# Tuning a nanobody against ribosome hibernation promoting factor

The surface this nanobody covers lies where two helices, a pair of strand residues and several loops come together on ribosome hibernation promoting factor from the PVC group of bacteria. It offers a cluster of aspartates, a tyrosine among small hydrophobic residues, and a patch made of a leucine and two histidines.

The target sequence: MQINVTGRHVDITDAIRDHIHGKVQHAFADFPKTENVHVVLDLEKHRHFAEIQVQGAQHARIEGKAESDDMYTSIDEAIERAEKQLRRLRDKRRSRHPEGLGEMEAHGE

The starting nanobody: DVQLQESGGGLVQAGGSLRLSCAASGSISDLYTIGWWRQAPGKEREFVARITSGGRTYLADSVKGRFTISIDSAENTLALQMNRLKPEDTAVYYCFAYSGSDYWGQGTQVTVSS

Computed backbone of the complex, before any changes:
Amino acid sequence: MQINVTGRHVDITDAIRDHIHGKVQHAFADFPKTENVHVVLDLEKHRHFAEIQVQGAQHARIEGKAESDDMYTSIDEAIERAEKQLRRLRDKRRSRHPEGLGEMEAHGE
Amino acid sequence: DVQLQESGGGLVQAGGSLRLSCAASGSISDLYTIGWWRQAPGKEREFVARITSGGRTYLADSVKGRFTISIDSAENTLALQMNRLKPEDTAVYYCFAYSGSDYWGQGTQVTVSS
């Protein structure tokens, strides 16, 4: 799993980078087919934006977005929202294919 | 620029308590985030607790129920109350502030013996 972090109007500090790496590895531990995670951060006055883009060989691109007064909270919530989408897609696939085969990974919600 | 100075570290027995303090050179209310991170020997630095500008607090799962983070506005200091300490809490504890840039204290050693 490859993790990339981009800032639009904010420097990506070492503390932010470390937080993202730890949170992403933990959140997607149950999704081993995840190949790329791209985190985009932005800052406008007191508004802290985080977007996470999750890509794997077995599903469509998943996005999680969040905004708050704290960059760490925005990161956490964006990751949680992306993880929730992956979990929903996995559960929908299991409901559609009770045998648990990995036939379908991700498509429109 | 914000300068941060930790105090209160030391050696404590397992099950004991310790209170860390961090003095800031500027008003804490002007920061987006202030909190505590720690680094054990041979491990990556990890989040412990933070307070946001909105007054919300967040704690790492490993310390919830044992640690409390607070700000003393009159003294312009950040505190971390650590109760029921375990050997795995042994680390250098860093005061940390974020306001578009990172600001770190020098770190204070906490050692928990069994």
């Amino acid at each position: 799993m490859q993790i990339n972090v981009t800032g639009r109007h904010v420097d990506i500090t070492d503390a932010i980078r470390d937080h993202i790496h730890g949170k992403v590895q933990h959140a997607f531990a149950d999704f081993p087919k995840t190949e790329n995670v791209h985190v985009v951060l932005d800052l406008e006055k007191h508004r802290h934006f985080a977007e996470i883009q999750v890509q794997g060989a077995q599903h469509a691109r998943i996005e999680g977005k969040a905004e708050s007064d704290d960059m760490y909270t925005s990161i956490d919530e964006a990751i949680e929202r992306a993880e929730k989408q992956l979990r929903r897609l996995r559960d929908k696939r299991r409901s559609r294919h009770p045998e648990g085969l990995g036939e379908m990974e991700a498509h429109g919600e | 620029d914000v300068q941060l100075q930790e105090s209160g570290g030391g050696l404590v027995q397992a099950g004991g308590s310790l209170r860390l303090s961090c003095a800031a050179s500027g008003s804490i209310s002007d920061l987006y985030t202030i909190g505590w991170w720690r680094q054990a020997p041979g491990k990556e630095r990890e989040f412990v607790a933070r307070i946001t500008s909105g007054g919300r607090t967040y704690l790492a799962d490993s310390v919830k129920g044992r640690f409390t983070i607070s700000i003393d506005s009159a003294e312009n200091t950040l505190a971390l109350q650590m109760n029921r300490l375990k050997p795995e809490d042994t680390a250098v504890y860093y005061c940390f502030a974020y306001s578009g840039s990172d600001y770190w204290g020098q770190g204070t050693q906490v050692t928990v013996s069994s």

Every structure and effect here is computed rather than measured, with each outcome resting on how a structure prediction model rates the interface. Residues are numbered sequentially along each chain, not by an antibody scheme. Each step makes one or more swaps in the current lead, the best nanobody so far.

Step 1. Y98R, in CDR3, is predicted to weaken binding. The binder's Tyr98 rests against target Ile16 and Tyr72, and the arginine variant cannot be placed reliably. A flexible, charged side chain is probably a poor substitute for a ring on this hydrophobic surface.

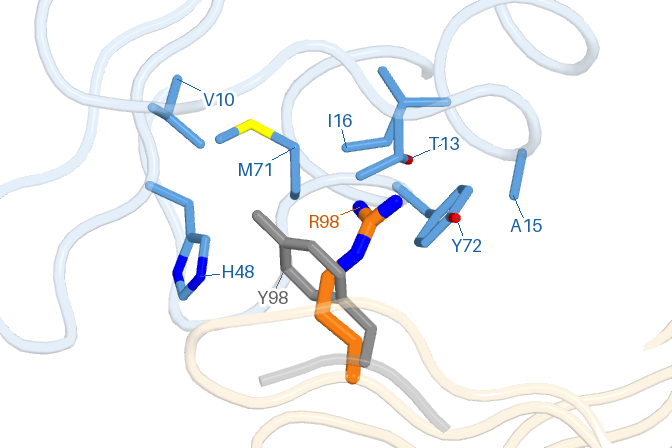
Y98R overlaid on the earlier pose, with the old side chain in gray, the new one in orange and target residues, including Ile16 and Tyr72, in blue. Dashes in these pictures mark polar contacts in a single prediction; the text counts only contacts that most of the models share.

Step 2. R50V, in CDR2, is expected to reduce affinity. The binder's Arg50 forms salt bridges with target Asp70 and Asp76, lies against Tyr72 and hydrogen bonds to Thr73. The variant's pose is uncertain, but valine has neither the charge nor the reach for that job.

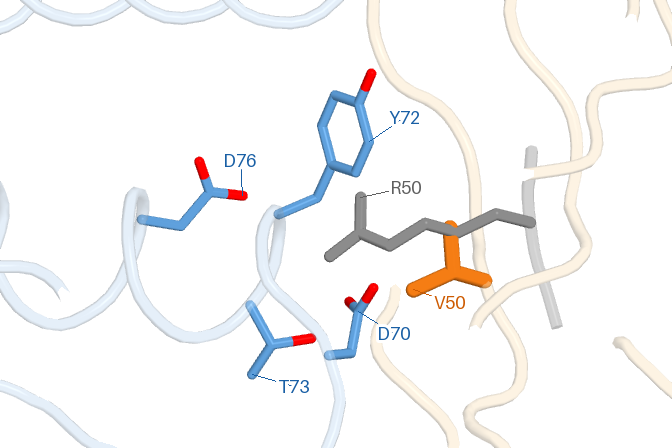
R50V beside target Asp70, Tyr72, Thr73 and Asp76.

Step 3. R50G and G100L together are predicted to diminish binding. Glycine removes the arginine side chain and its salt bridges, while leucine adds bulk at a CDR3 position that only grazes target Thr13. No dependable pose emerges. Losing the arginine could be enough, though the swaps are not separated.

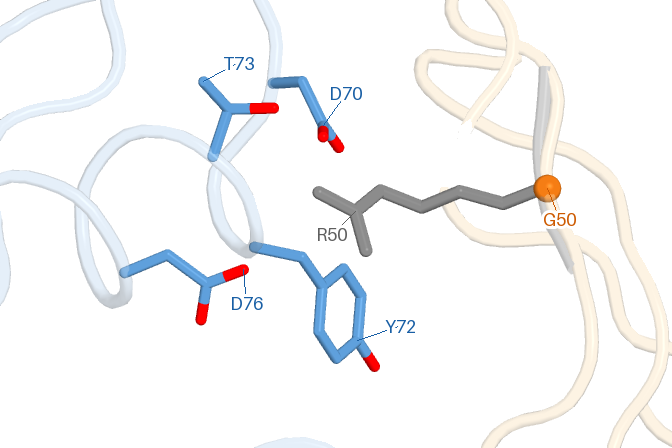
R50G overlaid on the earlier pose, near target Asp70, Tyr72, Thr73 and Asp76.

Step 4. With D30S, T57I and D102P, binding is predicted to weaken. Binder positions 30 and 57 have no steady target contact, whereas Asp102 in CDR3 hydrogen bonds to target Thr13 and the backbone of Ala15. Proline's side chain cannot do that, making it the likeliest cause, although the variant's placement is unclear.

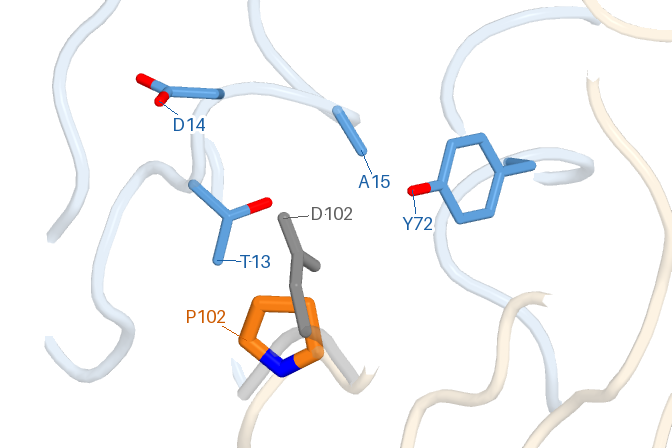
D102P overlaid on the earlier pose, near target Thr13, Asp14 and Ala15.

Step 5. D102N is expected to reduce affinity. Asparagine keeps aspartate's size but drops its charge, and the complex no longer settles into a convincing arrangement. The binder's Asp102 sits at the start of a target helix, where exposed backbone NH groups plausibly favor a negative partner.

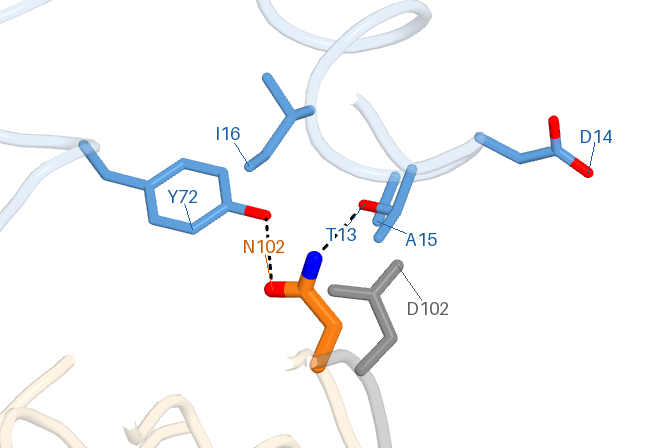
D102N beside target Thr13, Asp14, Ala15 and Ile16.

Step 6. Y32W, S53R and S101D are together predicted to strengthen binding. In CDR1, Tyr32 touches target His46 and His48 and hydrogen bonds to the Lys45 backbone; the broader tryptophan instead covers Leu43 and His48. In CDR2, Arg53 trades serine's faint contact with target Asp69 for a hydrogen bond to His46. Binder position 101 still only skims target Thr13. No one swap can take the credit, and all three enter the current lead.

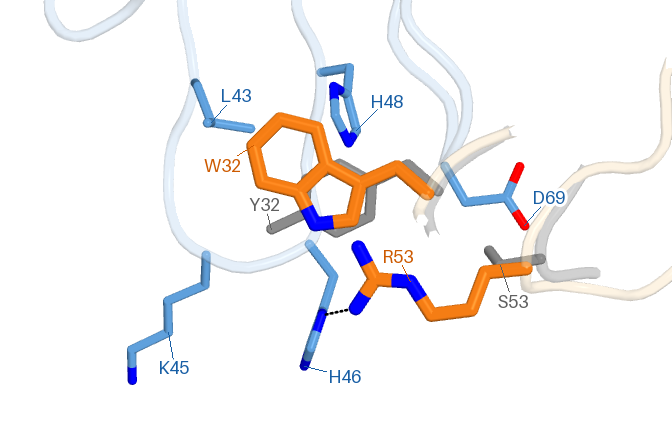
Y32W and S53R with target Leu43, Lys45, His46, His48 and Asp69.

Step 7. T52S and R56S, both in CDR2, are expected to enhance affinity. Ser52 keeps threonine's contact with target Asp70 and adds a hydrogen bond to Asp69, which the binder's previously unengaged position 56 now brushes. The nanobody's framework Trp37 also meets target Tyr72. Smaller side chains may let the loop sit closer, and both swaps carry forward.

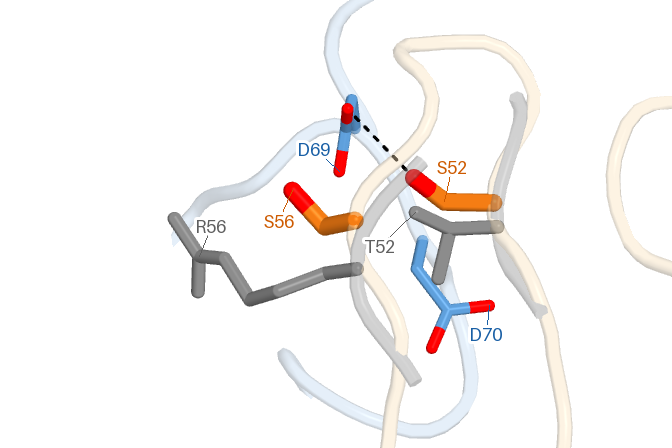
T52S and R56S next to target Asp69 and Asp70.

Step 8. D102E is predicted to weaken binding sharply. Glutamate keeps the charge and the contacts with target Thr13 and Ala15, but binder Trp37 loses target Tyr72, and binder Tyr98 loses target Thr13. The extra methylene may preserve the local bonds at the cost of nudging the surrounding interface apart.

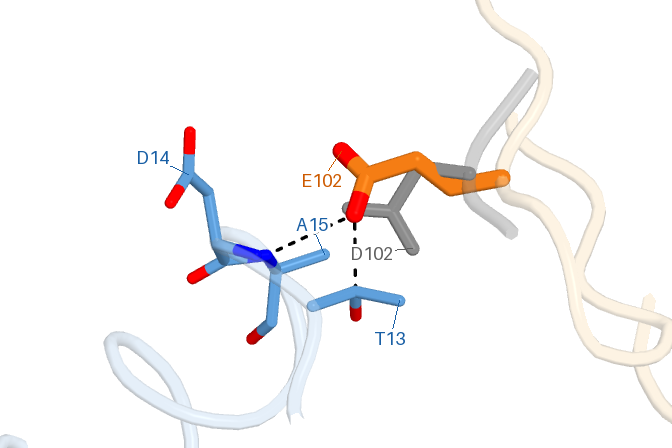
D102E beside target Thr13, Asp14 and Ala15.

Step 9. Combining L31F, S52N and D102S is expected to reduce affinity greatly. The binder's Leu31 has no steady partner, but its Ser52 bonds to target Asp69 and its Asp102 holds the start of the helix. The variant has no trustworthy pose; steps 5 and 8 make the missing aspartate a reasonable suspect.

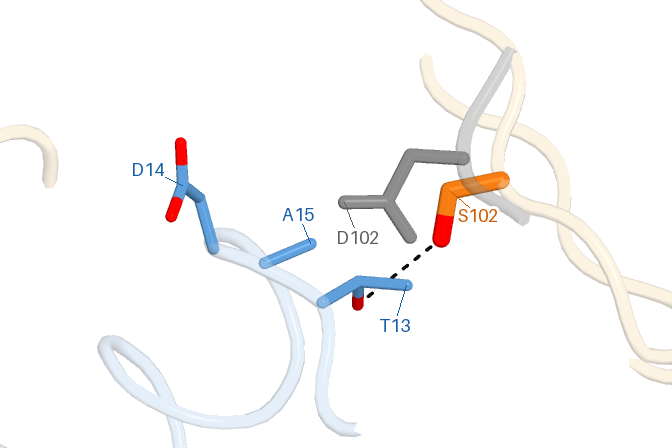
D102S with target Thr13, Asp14 and Ala15.

Step 10. T33S, R53S and D101S are predicted to diminish binding. In CDR1, Ser33 keeps threonine's hydrogen bond to target Asp70. Binder position 53 shifts from a light touch on target His46 to one on Asp69, and position 101 stays peripheral. Binder Tyr98 slips off target Thr13, but these small changes do not single out a cause.

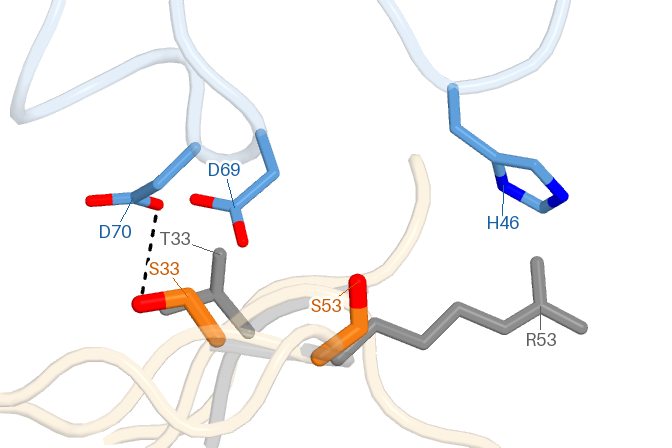
T33S and R53S near target His46, Asp69 and Asp70.

Step 11. R50Q is predicted to weaken binding severely. Glutamine is fairly long and can hydrogen bond, yet it cannot replace arginine's salt bridge to target Asp70, and the nanobody's position becomes uncertain. Alongside valine and glycine, it suggests that this acidic patch needs positive charge as well as reach.

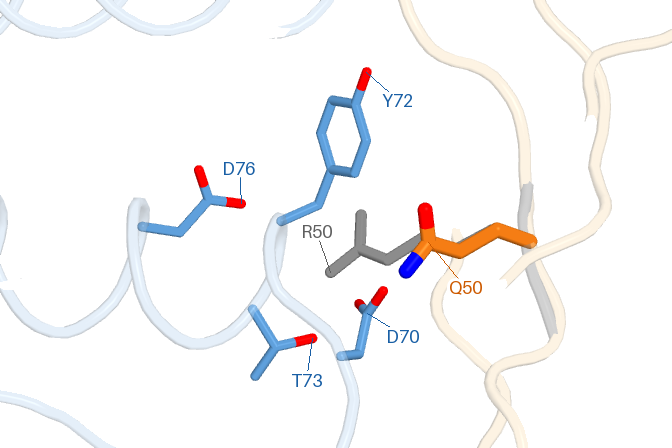
R50Q overlaid on the earlier pose, facing target Asp70, Tyr72, Thr73 and Asp76.

Step 12. F96Y, in CDR3, is predicted to boost binding substantially. The ring still lies against target Ala15 and Tyr72, and the new hydroxyl allows a hydrogen bond to Tyr72. Nearby, binder Tyr98 reaches target Met71, and binder Asp102 gains a bond to the target's Asp14 backbone. One added oxygen seems to seat the whole loop better, and Tyr96 joins the current lead.

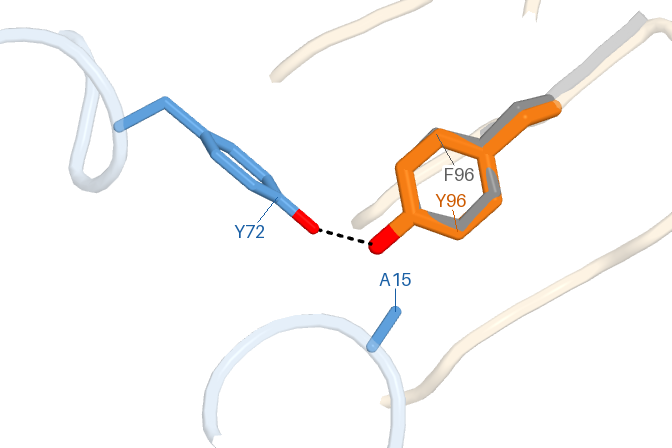
F96Y against target Ala15 and Tyr72.

Step 13. W32Y, S52N and Y96F are expected to reduce affinity markedly. They shrink the ring on target Leu43 and His48, enlarge the residue against Asp70 and remove the hydroxyl that bonds to Tyr72. No reliable structure results, but step 12 suggests that Y96F accounts for part of the loss.

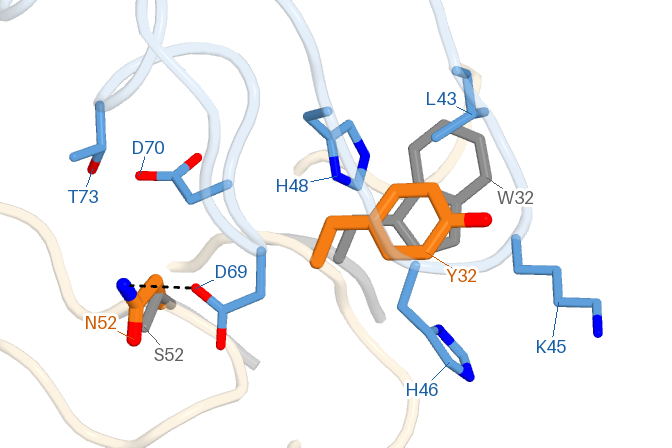
W32Y and S52N with target Leu43, His46, His48, Asp69 and Asp70.

Step 14. Y98Q is predicted to diminish binding greatly. In the current lead, Tyr98 spreads across target Thr13, Ile16, Met71 and Tyr72, whereas glutamine only grazes the first two. A new contact between binder Thr33 and target Tyr72 does not make up for it. As with arginine, what seems to be missing is a broad ring.

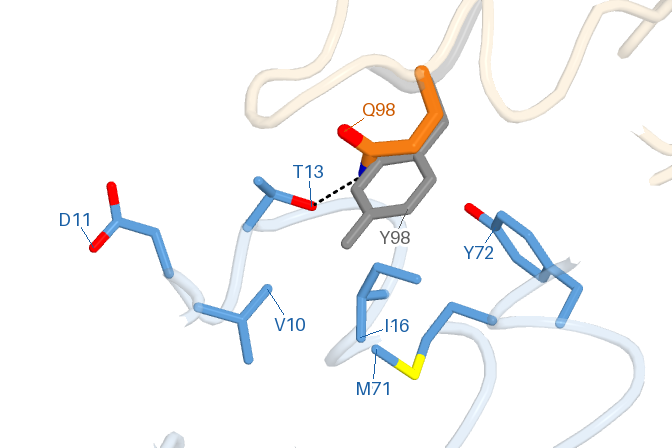
Y98Q among target Thr13, Ile16, Met71 and Tyr72.

Step 15. With Y58E, Y96M and D101H, binding is predicted to weaken considerably. In CDR2, Glu58 gives up tyrosine's packing and hydrogen bond with target Thr73. Met96 scarcely reaches target Tyr72, and His101 only skims target Asp11 and Thr13. Binder Arg50, Gly54 and Tyr98 also lose contacts while Thr33 gains one, suggesting a wider shift that cannot be pinned on one swap.

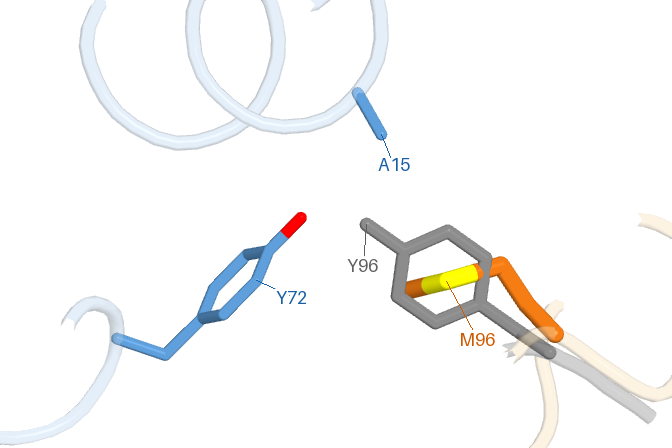
Y96M near target Ala15 and Tyr72.

Step 16. W32Y, G54S and D102P are expected to reduce affinity steeply. Beyond shrinking the ring on target Leu43 and His48, they add a side chain to a glycine whose backbone bonds to target Asp69, and remove the carboxylate at the target helix. Proline is again a suspect, but the pose is too uncertain to show what gives way.

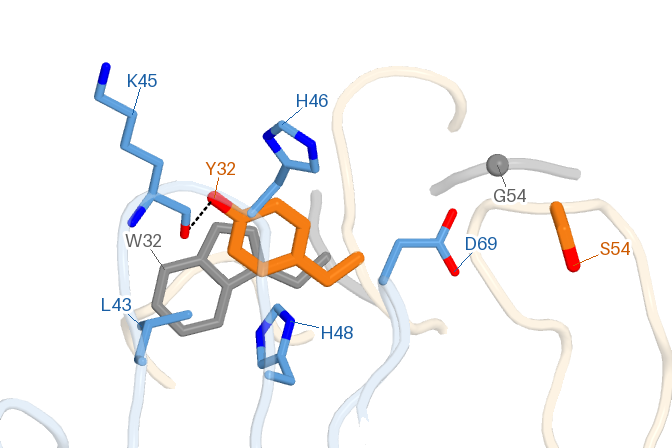
W32Y and G54S with target Leu43, His46, His48 and Asp69.

Step 17. Y58W is predicted to leave binding about the same. Tryptophan loses the hydrogen bond to target Thr73 but lies against both Thr73 and Asp70, so extra surface may offset the lost bond. The current lead keeps Tyr58.

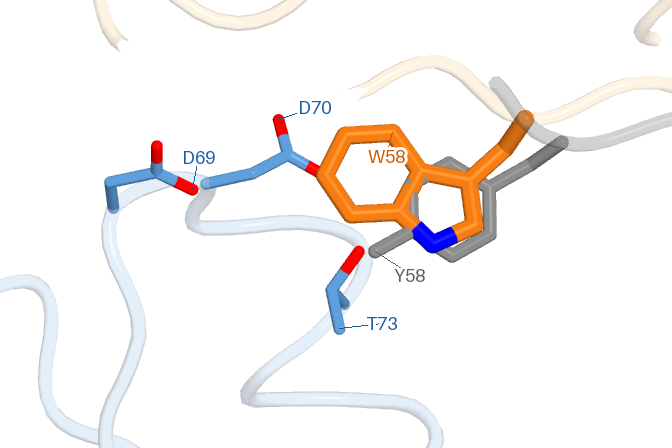
Y58W beside target Asp69, Asp70 and Thr73.

Step 18. S52N, Y58H and Y98R are together predicted to weaken binding drastically. They alter the binder's partners for target Asp70 and Thr73 and put a charge where a ring covers target Ile16, Met71 and Tyr72. The variant cannot be placed with confidence. Y98R is unfavorable alone in step 1, so it probably contributes here.

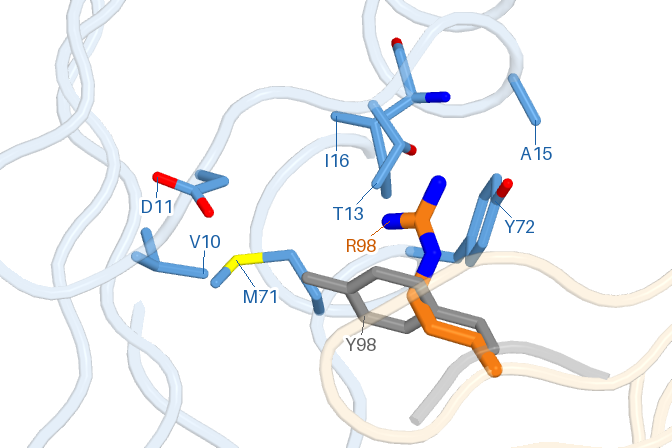
Y98R overlaid on the earlier pose, among target Thr13, Ile16, Met71 and Tyr72.

Step 19. R53K, Y96F and D101T are expected to reduce affinity by a wide margin. Lys53 loses arginine's hydrogen bond to target His46, and Phe96 keeps its packing but cannot hydrogen bond to target Tyr72. Thr101, like the aspartate, hardly touches target Thr13. The result fits step 12, though the other swaps may add to the cost of the lost hydroxyl.

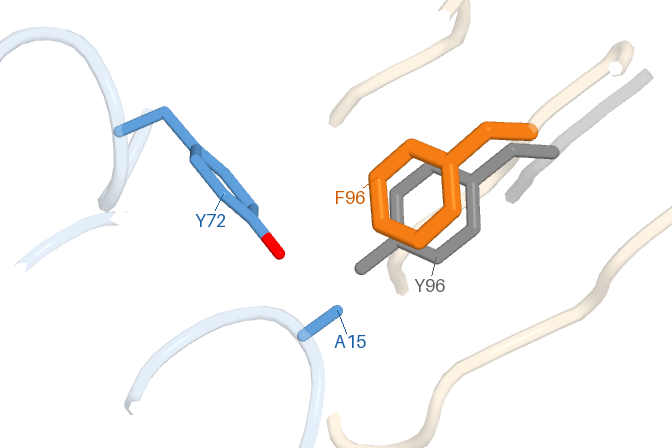
Y96F against target Ala15 and Tyr72.

The best design overall comes from step 12. It carries Y32W, T52S, S53R, R56S, F96Y and S101D, and is predicted to bind far more strongly than the starting nanobody, through a confidently modelled interface.

Its sequence: DVQLQESGGGLVQAGGSLRLSCAASGSISDLWTIGWWRQAPGKEREFVARISRGGSTYLADSVKGRFTISIDSAENTLALQMNRLKPEDTAVYYCYAYSGDDYWGQGTQVTVSS

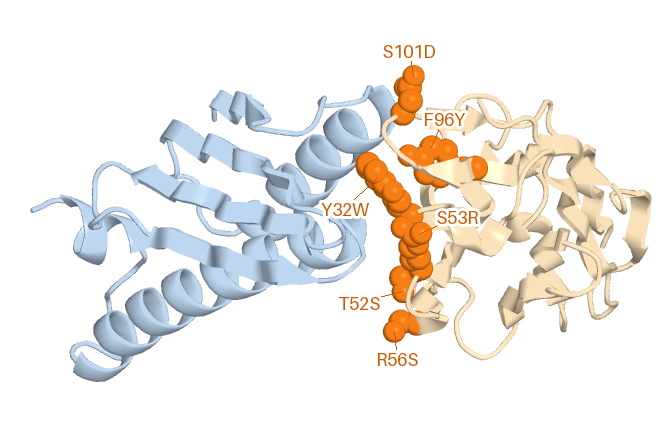
The final complex, with the target in pale blue, the binder in pale orange and side chains that differ from the start as orange spheres.

The predictions favor a binder that surrounds target Tyr72 with aromatic rings and anchors them with charged residues. On the nanobody, Tyr96 supplies both a ring and a hydrogen bond, Tyr98 extends over target Ile16 and Met71, and framework Trp37 adds packing. Binder position 50 wants arginine, to pair with target Asp70 and Asp76. Binder position 102 wants aspartate, whose charge and short length both appear to suit the start of the target helix.

Around that core, the evidence comes mostly from combined swaps. The favored binder has tryptophan at 32 on target Leu43 and His48, arginine at 53 toward target His46, and small residues at 52, 54 and 56 near target Asp69 and Asp70. Its Thr33 bonds to target Asp70, and position 58 accepts either tyrosine or tryptophan.

The predictions argue against neutral replacements for the binder's Arg50, lengthening or neutralizing its Asp102, removing the hydroxyl at 96, and trading the ring at 98 for a flexible polar chain. Asparagine at 52 appears only in designs with much weaker predicted binding, but always alongside other suspect swaps, so its own effect remains open.